# Substitutions in an antibody Fv against an Alicyclobacillus VOC family protein

Target: MLDYLGLTFAEIPVREFDRARTFYEDVLKFSILHLDATNRWCLYAIPTSQTAVAIYSNREMAGESPSQTRLVLEVKDLNQMIHYLQIHNIEVEPIRFHEQENFRISGFIDPSGNVWRIWSRST

Starting Fv: VH: QVQLVQSGAEVKKPGSSVKVSCKASGGSINRYVISWVRQAPGQGLEWMGWILAMFGMTNYAQKFQGRVIITADESSNTAYMELNSLKSEDTAVYYCAKGPNPWDPNENHNPNDGLWIWGQGTMVTVSS VL: DIVLTQTPLSLPVSLGDQASISCRSSQSLVSSRGNTYLHWYLQKPGQSPKLLIYKVSNRFSGVPDRFSGSGSGTDFTLKISRVEAEDLGVYFCSQSLEDLPPTFGAGTKLELK

Modelled complex:
Amino acid sequence: MLDYLGLTFAEIPVREFDRARTFYEDVLKFSILHLDATNRWCLYAIPTSQTAVAIYSNREMAGESPSQTRLVLEVKDLNQMIHYLQIHNIEVEPIRFHEQENFRISGFIDPSGNVWRIWSRST
Amino acid sequence: QVQLVQSGAEVKKPGSSVKVSCKASGGSINRYVISWVRQAPGQGLEWMGWILAMFGMTNYAQKFQGRVIITADESSNTAYMELNSLKSEDTAVYYCAKGPNPWDPNENHNPNDGLWIWGQGTMVTVSS
Amino acid sequence: DIVLTQTPLSLPVSLGDQASISCRSSQSLVSSRGNTYLHWYLQKPGQSPKLLIYKVSNRFSGVPDRFSGSGSGTDFTLKISRVEAEDLGVYFCSQSLEDLPPTFGAGTKLELK
Repeated sequence: MLDYLGLTFAEIPVREFDRARTFYEDVLKFSILHLDATNRWCLYAIPTSQTAVAIYSNREMAGESPSQTRLVLEVKDLNQMIHYLQIHNIEVEPIRFHEQENFRISGFIDPSGNVWRIWSRST
Repeated sequence: QVQLVQSGAEVKKPGSSVKVSCKASGGSINRYVISWVRQAPGQGLEWMGWILAMFGMTNYAQKFQGRVIITADESSNTAYMELNSLKSEDTAVYYCAKGPNPWDPNENHNPNDGLWIWGQGTMVTVSS
Repeated sequence: DIVLTQTPLSLPVSLGDQASISCRSSQSLVSSRGNTYLHWYLQKPGQSPKLLIYKVSNRFSGVPDRFSGSGSGTDFTLKISRVEAEDLGVYFCSQSLEDLPPTFGAGTKLELK
């Protein structure tokens, strides 16, 4: 039997590992779960959730291509999140309202070109 | 408040194994990195390893690699440390401890910020 | 492994004295992001260790302000401005520098003269 236990976390490629750490730790406020600095890998807890995401930089490549997989964050207050990102000079997609499903969605791109979607349920 | 309560003292023969439990209360074990640290009588402290309980991810001190197994059980909210092939030198008090909760935005966000809560310790005596 | 050397190993005091304990690291405890991962613990007789100071100078919750930590790089000091009976025990420095095994100093026993 194929008994899956779950999807635990994604690993996303980043350029310039230390600069990426600054974005995820200082701007997004993610917390380190495990850092492997020698192998340029870091696992983050996403605060107030029960989820995690890892970043990595491959030593064999002079720059990682961004992931084509989009990661999707549910946030409590989308407008507040967008304002926060804009204060930090991060471009944010215009809000789209999906009327039938009753939610709002936006997005941003990290310094390495990886796409993040952010959404909230409508009030 | 989070508390860590450990199993009772044990007397073991050389060559046997011991499994010490560390039950968390006031929070979920899956929110913690649990470290195990031991102290031989009259000696200092020695880090043995940790577990990131949510993923079962472990890291062992090289000295104990191959002899120690650290596990966690979410349903009982308990971490375990098993030390195999016991020697008289393994006579010590064994502690579990946790650092800050990395998912809590009000705590320090770095698990390297020390061991914040300690269990009461478990004496393991290895003698013939 | 990073070696931490504590001095003195025994520090006899009278109540009300100022006490100072030194911890020296075999290498810098400063991470690539500028944090210094040096901590202080107190182990009272018959008890488990308790955190006093984390990252050089941050007092842990409930720790009296008579405890202070200072230092940089490889040299660190714990000071107690006015020793009380409840402060007696063994003090350990510890490091948890990124991607390395945590280590502890041998301890400094603070005891009555």

VH covers a largely hydrophobic target patch around Phe9, Leu33, Leu43 and Ala45. VL meets the target's charged helix at Arg21, Glu25 and Asp26, and the stretch from Leu35 to Thr38. Numbering is sequential along each chain, and residues marked VH or VL belong to the antibody.

All structures and binding effects here are computed and await testing at the bench. Each round modifies the template, the best design so far.

## VH Met54→Arg / VH Pro111→Val / VL Pro102→Ile

What do these substitutions do together? The modelled interaction stays about the same. VH Val111 gains a backbone hydrogen bond to target Ile32, but VH Arg54 only grazes target Gln50, and VL Glu98 loses its salt bridge to target Arg21. Gains and losses may cancel.

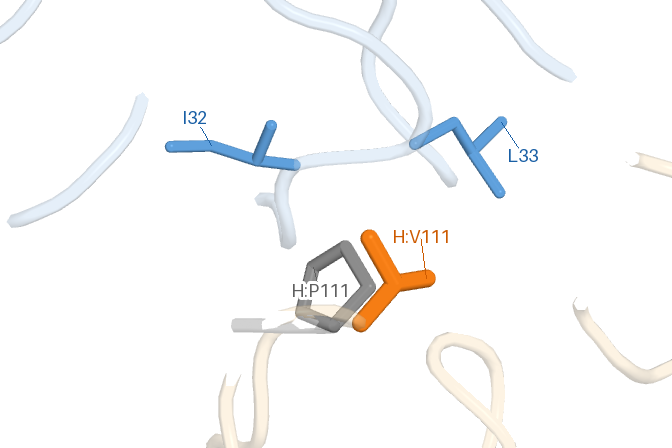
VH Pro111→Val, with the old side chain gray, the new one orange, and target Ile32 and Leu33 blue. Here and below, any dashes link polar atoms that lie close in one sampled model; the text goes by what most predictions agree on, which may be fewer bonds.

## VH Arg31→Gln / VH Phe55→Trp / VH Trp103→Tyr / VL Asp99→Trp

What if four loops change at once? The modelled interaction gets much weaker, and no reliable pose emerges. In the template, VH Phe55 and Trp103 cover the hydrophobic patch. Reshaping both rings may spoil that fit, though no single substitution can be blamed.

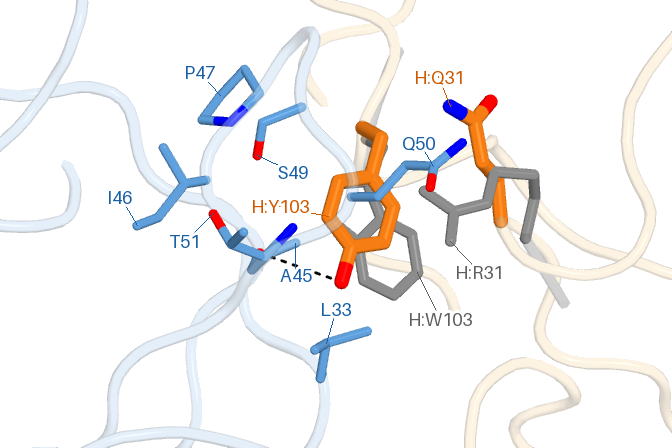
VH Trp103→Tyr / VH Arg31→Gln with target Leu33, Ala45, Ser49 and Gln50.

## VL Asp99→Pro

How does proline fare here in CDR-L3? It weakens the modelled interaction and leaves the pose uncertain. The aspartate hydrogen-bonds to target Ala37 and Thr38. Proline lacks its polar side chain and constrains the backbone, either of which could explain the loss.

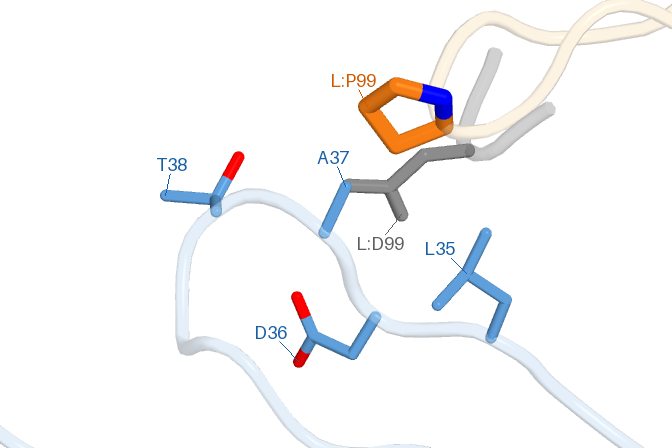
VL Asp99→Pro with target Leu35 through Thr38.

## VH Pro111→Val

What does this CDR-H3 substitution do alone? The modelled interaction is essentially unchanged. Packing shifts from target Ile32 to Leu33, apparently an even hydrophobic trade, while VH Asn110 gains a hydrogen bond to the target's Ile32 backbone.

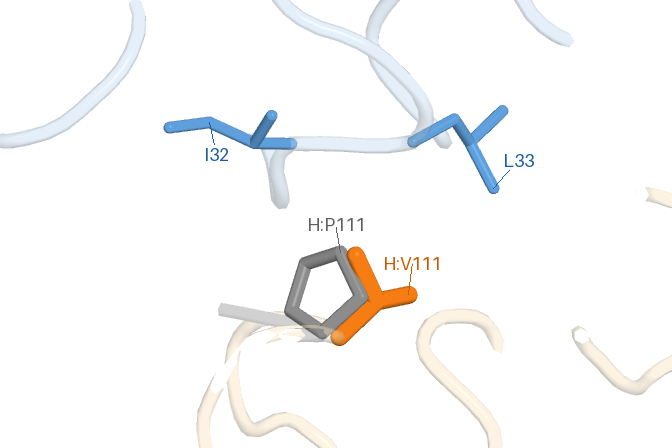
VH Pro111→Val beside target Ile32 and Leu33.

## VH Arg31→Thr / VH Met54→Glu / VH Trp103→Asn / VL Asp99→Lys

What follows from these polar replacements? The modelled interaction becomes far weaker, with no dependable placement of the Fv. Asparagine probably cannot cover target Leu33 and Ala45 as VH Trp103 does, but the three charge changes may also contribute.

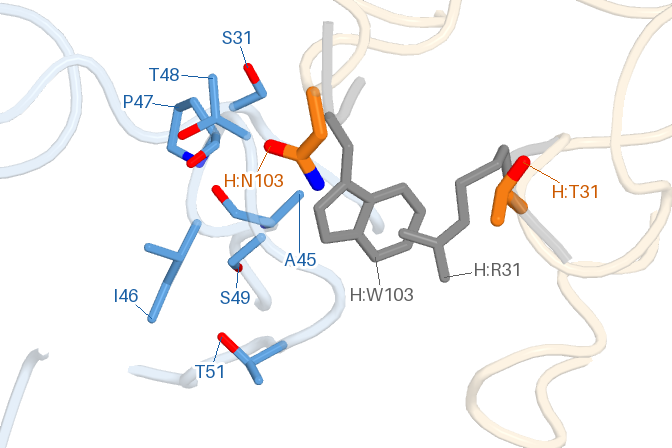
VH Trp103→Asn / VH Arg31→Thr, laid onto the template's pose, with target Ala45, Thr48 and Ser49.

## VH Val33→Asn / VH Asn59→Asp / VH Pro105→Gly

What happens with one substitution in each VH loop? The modelled interaction gets stronger, and this becomes the template. VH Asn33 now brushes target Leu33, while VH Asp59 has no lasting contact. VH Gly105 only skims target Thr48, where proline packed.

These contacts hardly explain the gain. Glycine may let CDR-H3 settle differently, but its effect is not isolated.

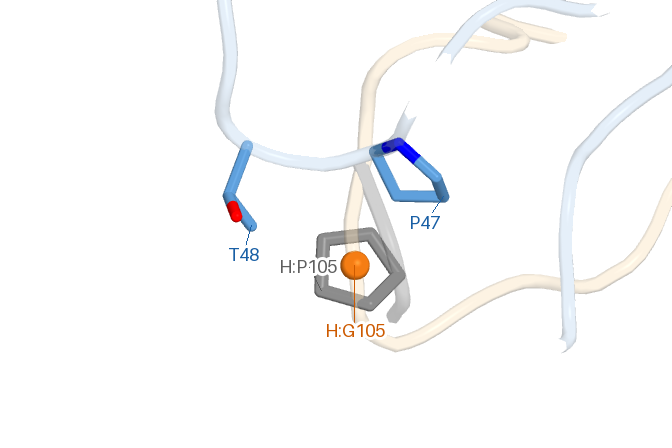
VH Pro105→Gly beside target Pro47 and Thr48.

## VH Leu52→Phe / VH Asn108→Arg / VL Ser32→Asn

How do these larger side chains fare? The modelled interaction weakens. VH Arg108 rests against target Lys29, replacing the asparagine's hydrogen bond to the target's Glu25 backbone. VH Phe52 still meets target Leu33, and VL Asn32 remains peripheral. The lost bond or the added bulk could be responsible.

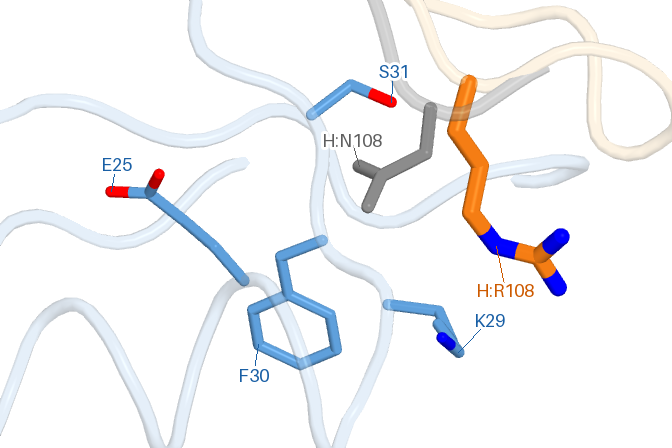
VH Asn108→Arg with target Glu25, Lys29 and Ser31.

## VH Pro111→Val

What does valine do on the current template? The modelled interaction strengthens, and the substitution is kept. Unlike proline, valine has a backbone NH to donate. It forms a backbone hydrogen bond with target Ile32 and packs against target Leu33. The same bond brings no net gain in the first round, so the benefit seems to depend on the surrounding sequence.

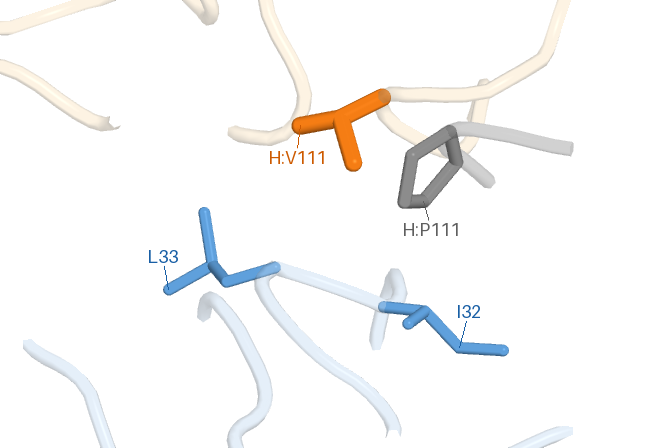
VH Pro111→Val with target Ile32 and Leu33.

## VH Met57→Leu / VH Asn108→Gln / VH His109→Gly

What comes of these CDR-H2 and CDR-H3 changes? The modelled interaction gets much weaker. VH Met57 lies against target Phe9 and Leu43, whereas the shorter, branched leucine scarcely reaches Leu43. VH Gln108 also loosens contact with target Lys29. Lost packing is a plausible cause.

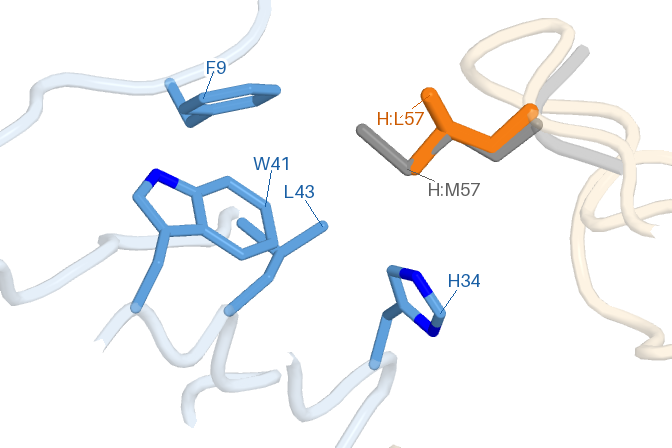
VH Met57→Leu with target Phe9, Trp41 and Leu43.

## VH Phe55→Met

What if this CDR-H2 ring becomes a flexible chain? A weaker modelled interaction results. Phenylalanine spans target Thr8, Phe9, Leu43 and Ala52, but methionine keeps only Phe9. This patch appears to need a broad side chain as well as a hydrophobic one.

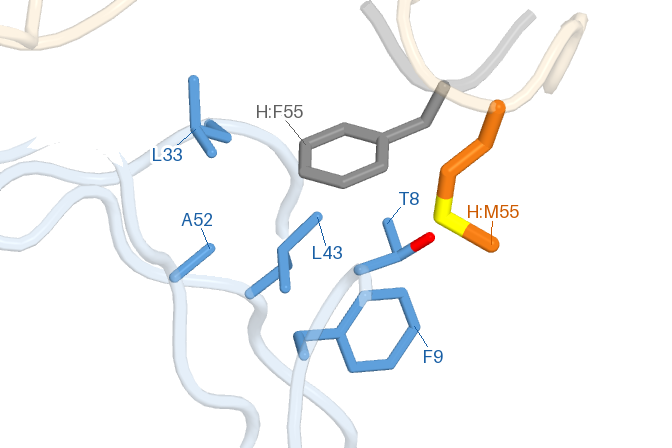
VH Phe55→Met with target Thr8, Phe9, Leu43 and Ala52.

## VH Leu52→Phe / VH Pro102→Gly / VH Trp103→Phe / VL Arg33→Lys

How does this combination fare? The modelled interaction is far weaker, and the pose is unresolved. In the template, VH Pro102 and Trp103 both cover target Leu33 and Ala45, while VL Arg33 bonds to target Thr22 and Asp26. The smaller replacements may sacrifice both packing and polar contacts.

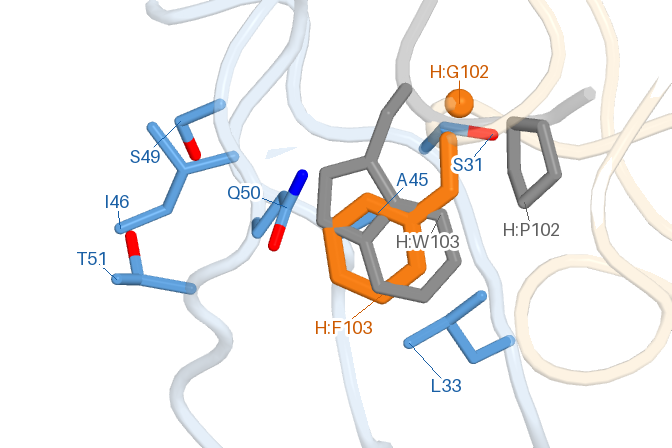
VH Trp103→Phe / VH Pro102→Gly with target Ser31, Leu33 and Ala45.

## VH Asn33→Ala / VH Met54→Arg / VH Asn108→Arg / VH Asn112→Phe

What do these VH substitutions bring? The modelled interaction grows stronger, and all four enter the template. VH Arg54 and Arg108 hydrogen-bond to the target backbone at Gln50 and Lys29, respectively. VH Phe112 packs against target Ile32, where asparagine had no stable contact, and VH Ala33 stays uninvolved.

Long hydrogen-bond donors suit exposed carbonyls, and a ring suits isoleucine. Still, each arginine also appears in an earlier round without a gain, so credit goes to the combination.

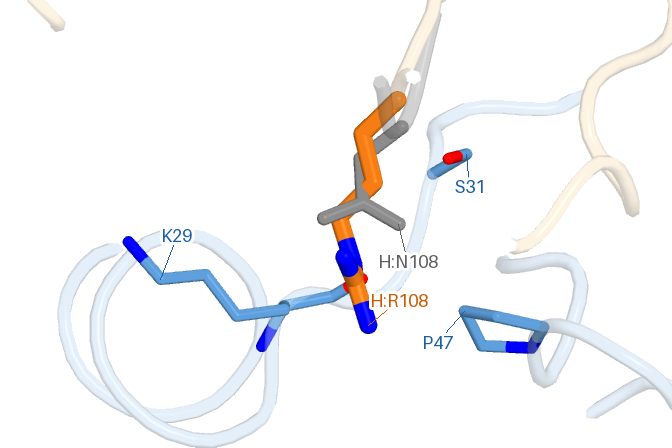
VH Asn108→Arg with target Lys29, Ser31 and Pro47.

## VH Trp103→Tyr / VL Ser32→Phe / VL Glu98→Trp

What is the effect of these aromatics? The modelled interaction weakens sharply. VH Tyr103 retains the tryptophan's contacts, and VL Phe32 leans on target Asp18. VL Trp98, however, gives up the salt bridge to target Arg21. Rings may be poor partners for this charged surface, even when they add packing.

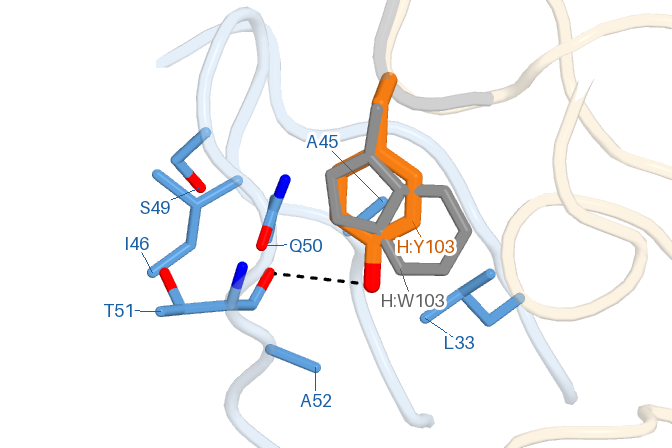
VH Trp103→Tyr with target Leu33, Ala45, Gln50 and Thr51.

## VH Leu52→Val

What does shortening this CDR-H2 side chain do? The modelled interaction holds roughly steady, and the template stays. Valine still reaches target Leu33, suggesting that a smaller aliphatic group suffices.

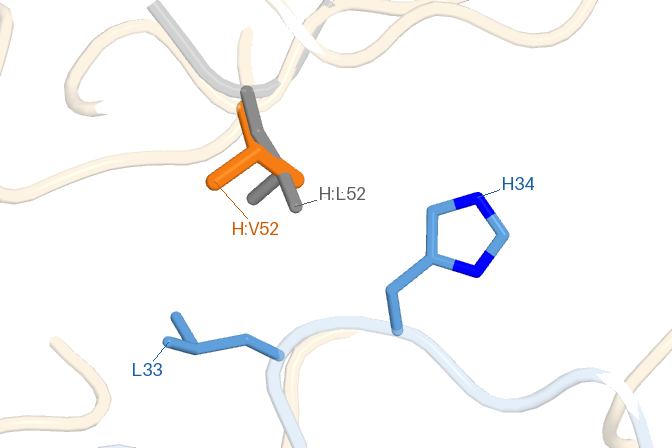
VH Leu52→Val beside target Leu33 and His34.

## The resulting design

The best design comes from round twelve: VH: QVQLVQSGAEVKKPGSSVKVSCKASGGSINRYAISWVRQAPGQGLEWMGWILARFGMTDYAQKFQGRVIITADESSNTAYMELNSLKSEDTAVYYCAKGPNPWDGNERHNVFDGLWIWGQGTMVTVSS VL: DIVLTQTPLSLPVSLGDQASISCRSSQSLVSSRGNTYLHWYLQKPGQSPKLLIYKVSNRFSGVPDRFSGSGSGTDFTLKISRVEAEDLGVYFCSQSLEDLPPTFGAGTKLELK

It carries VH Val33→Ala / Met54→Arg / Asn59→Asp / Pro105→Gly / Asn108→Arg / Pro111→Val / Asn112→Phe, with VL unchanged. Its modelled interaction is much stronger than the starting Fv's, and the predicted interface is moderately confident.

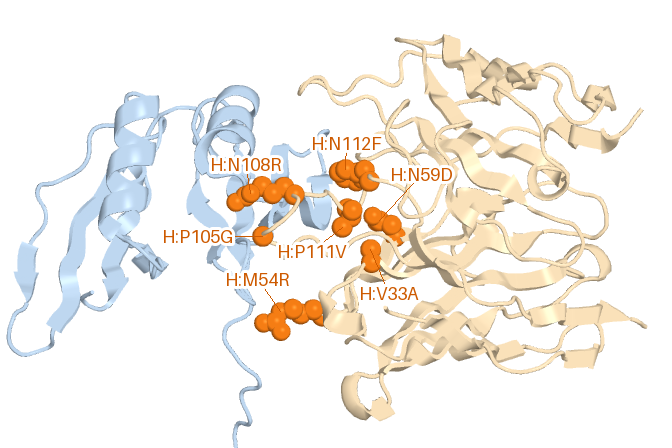
The final complex, with the target pale blue, the Fv pale orange and the substituted side chains as orange spheres.

## What this target wants

The predictions favor broad hydrophobic cover around target Phe9, Leu33, Leu43 and Ala45: aromatic VH Phe55 and Trp103, long VH Met57, and leucine or valine at VH 52. Along the target strand at Ile32, they favor backbone pairing by VH Val111, given suitable neighbors. VH Phe112, Arg54 and Arg108 add packing and hydrogen bonds as part of a favored combination.

On the polar side, the predictions favor keeping the salt bridges of VL Arg33 and Glu98 and the hydrogen bonding of VL Asp99. They argue directly against methionine at VH 55 and proline at VL 99. They also disfavor replacing VH Met57, VH Trp103 or VL Glu98, though that evidence comes only from combined substitutions.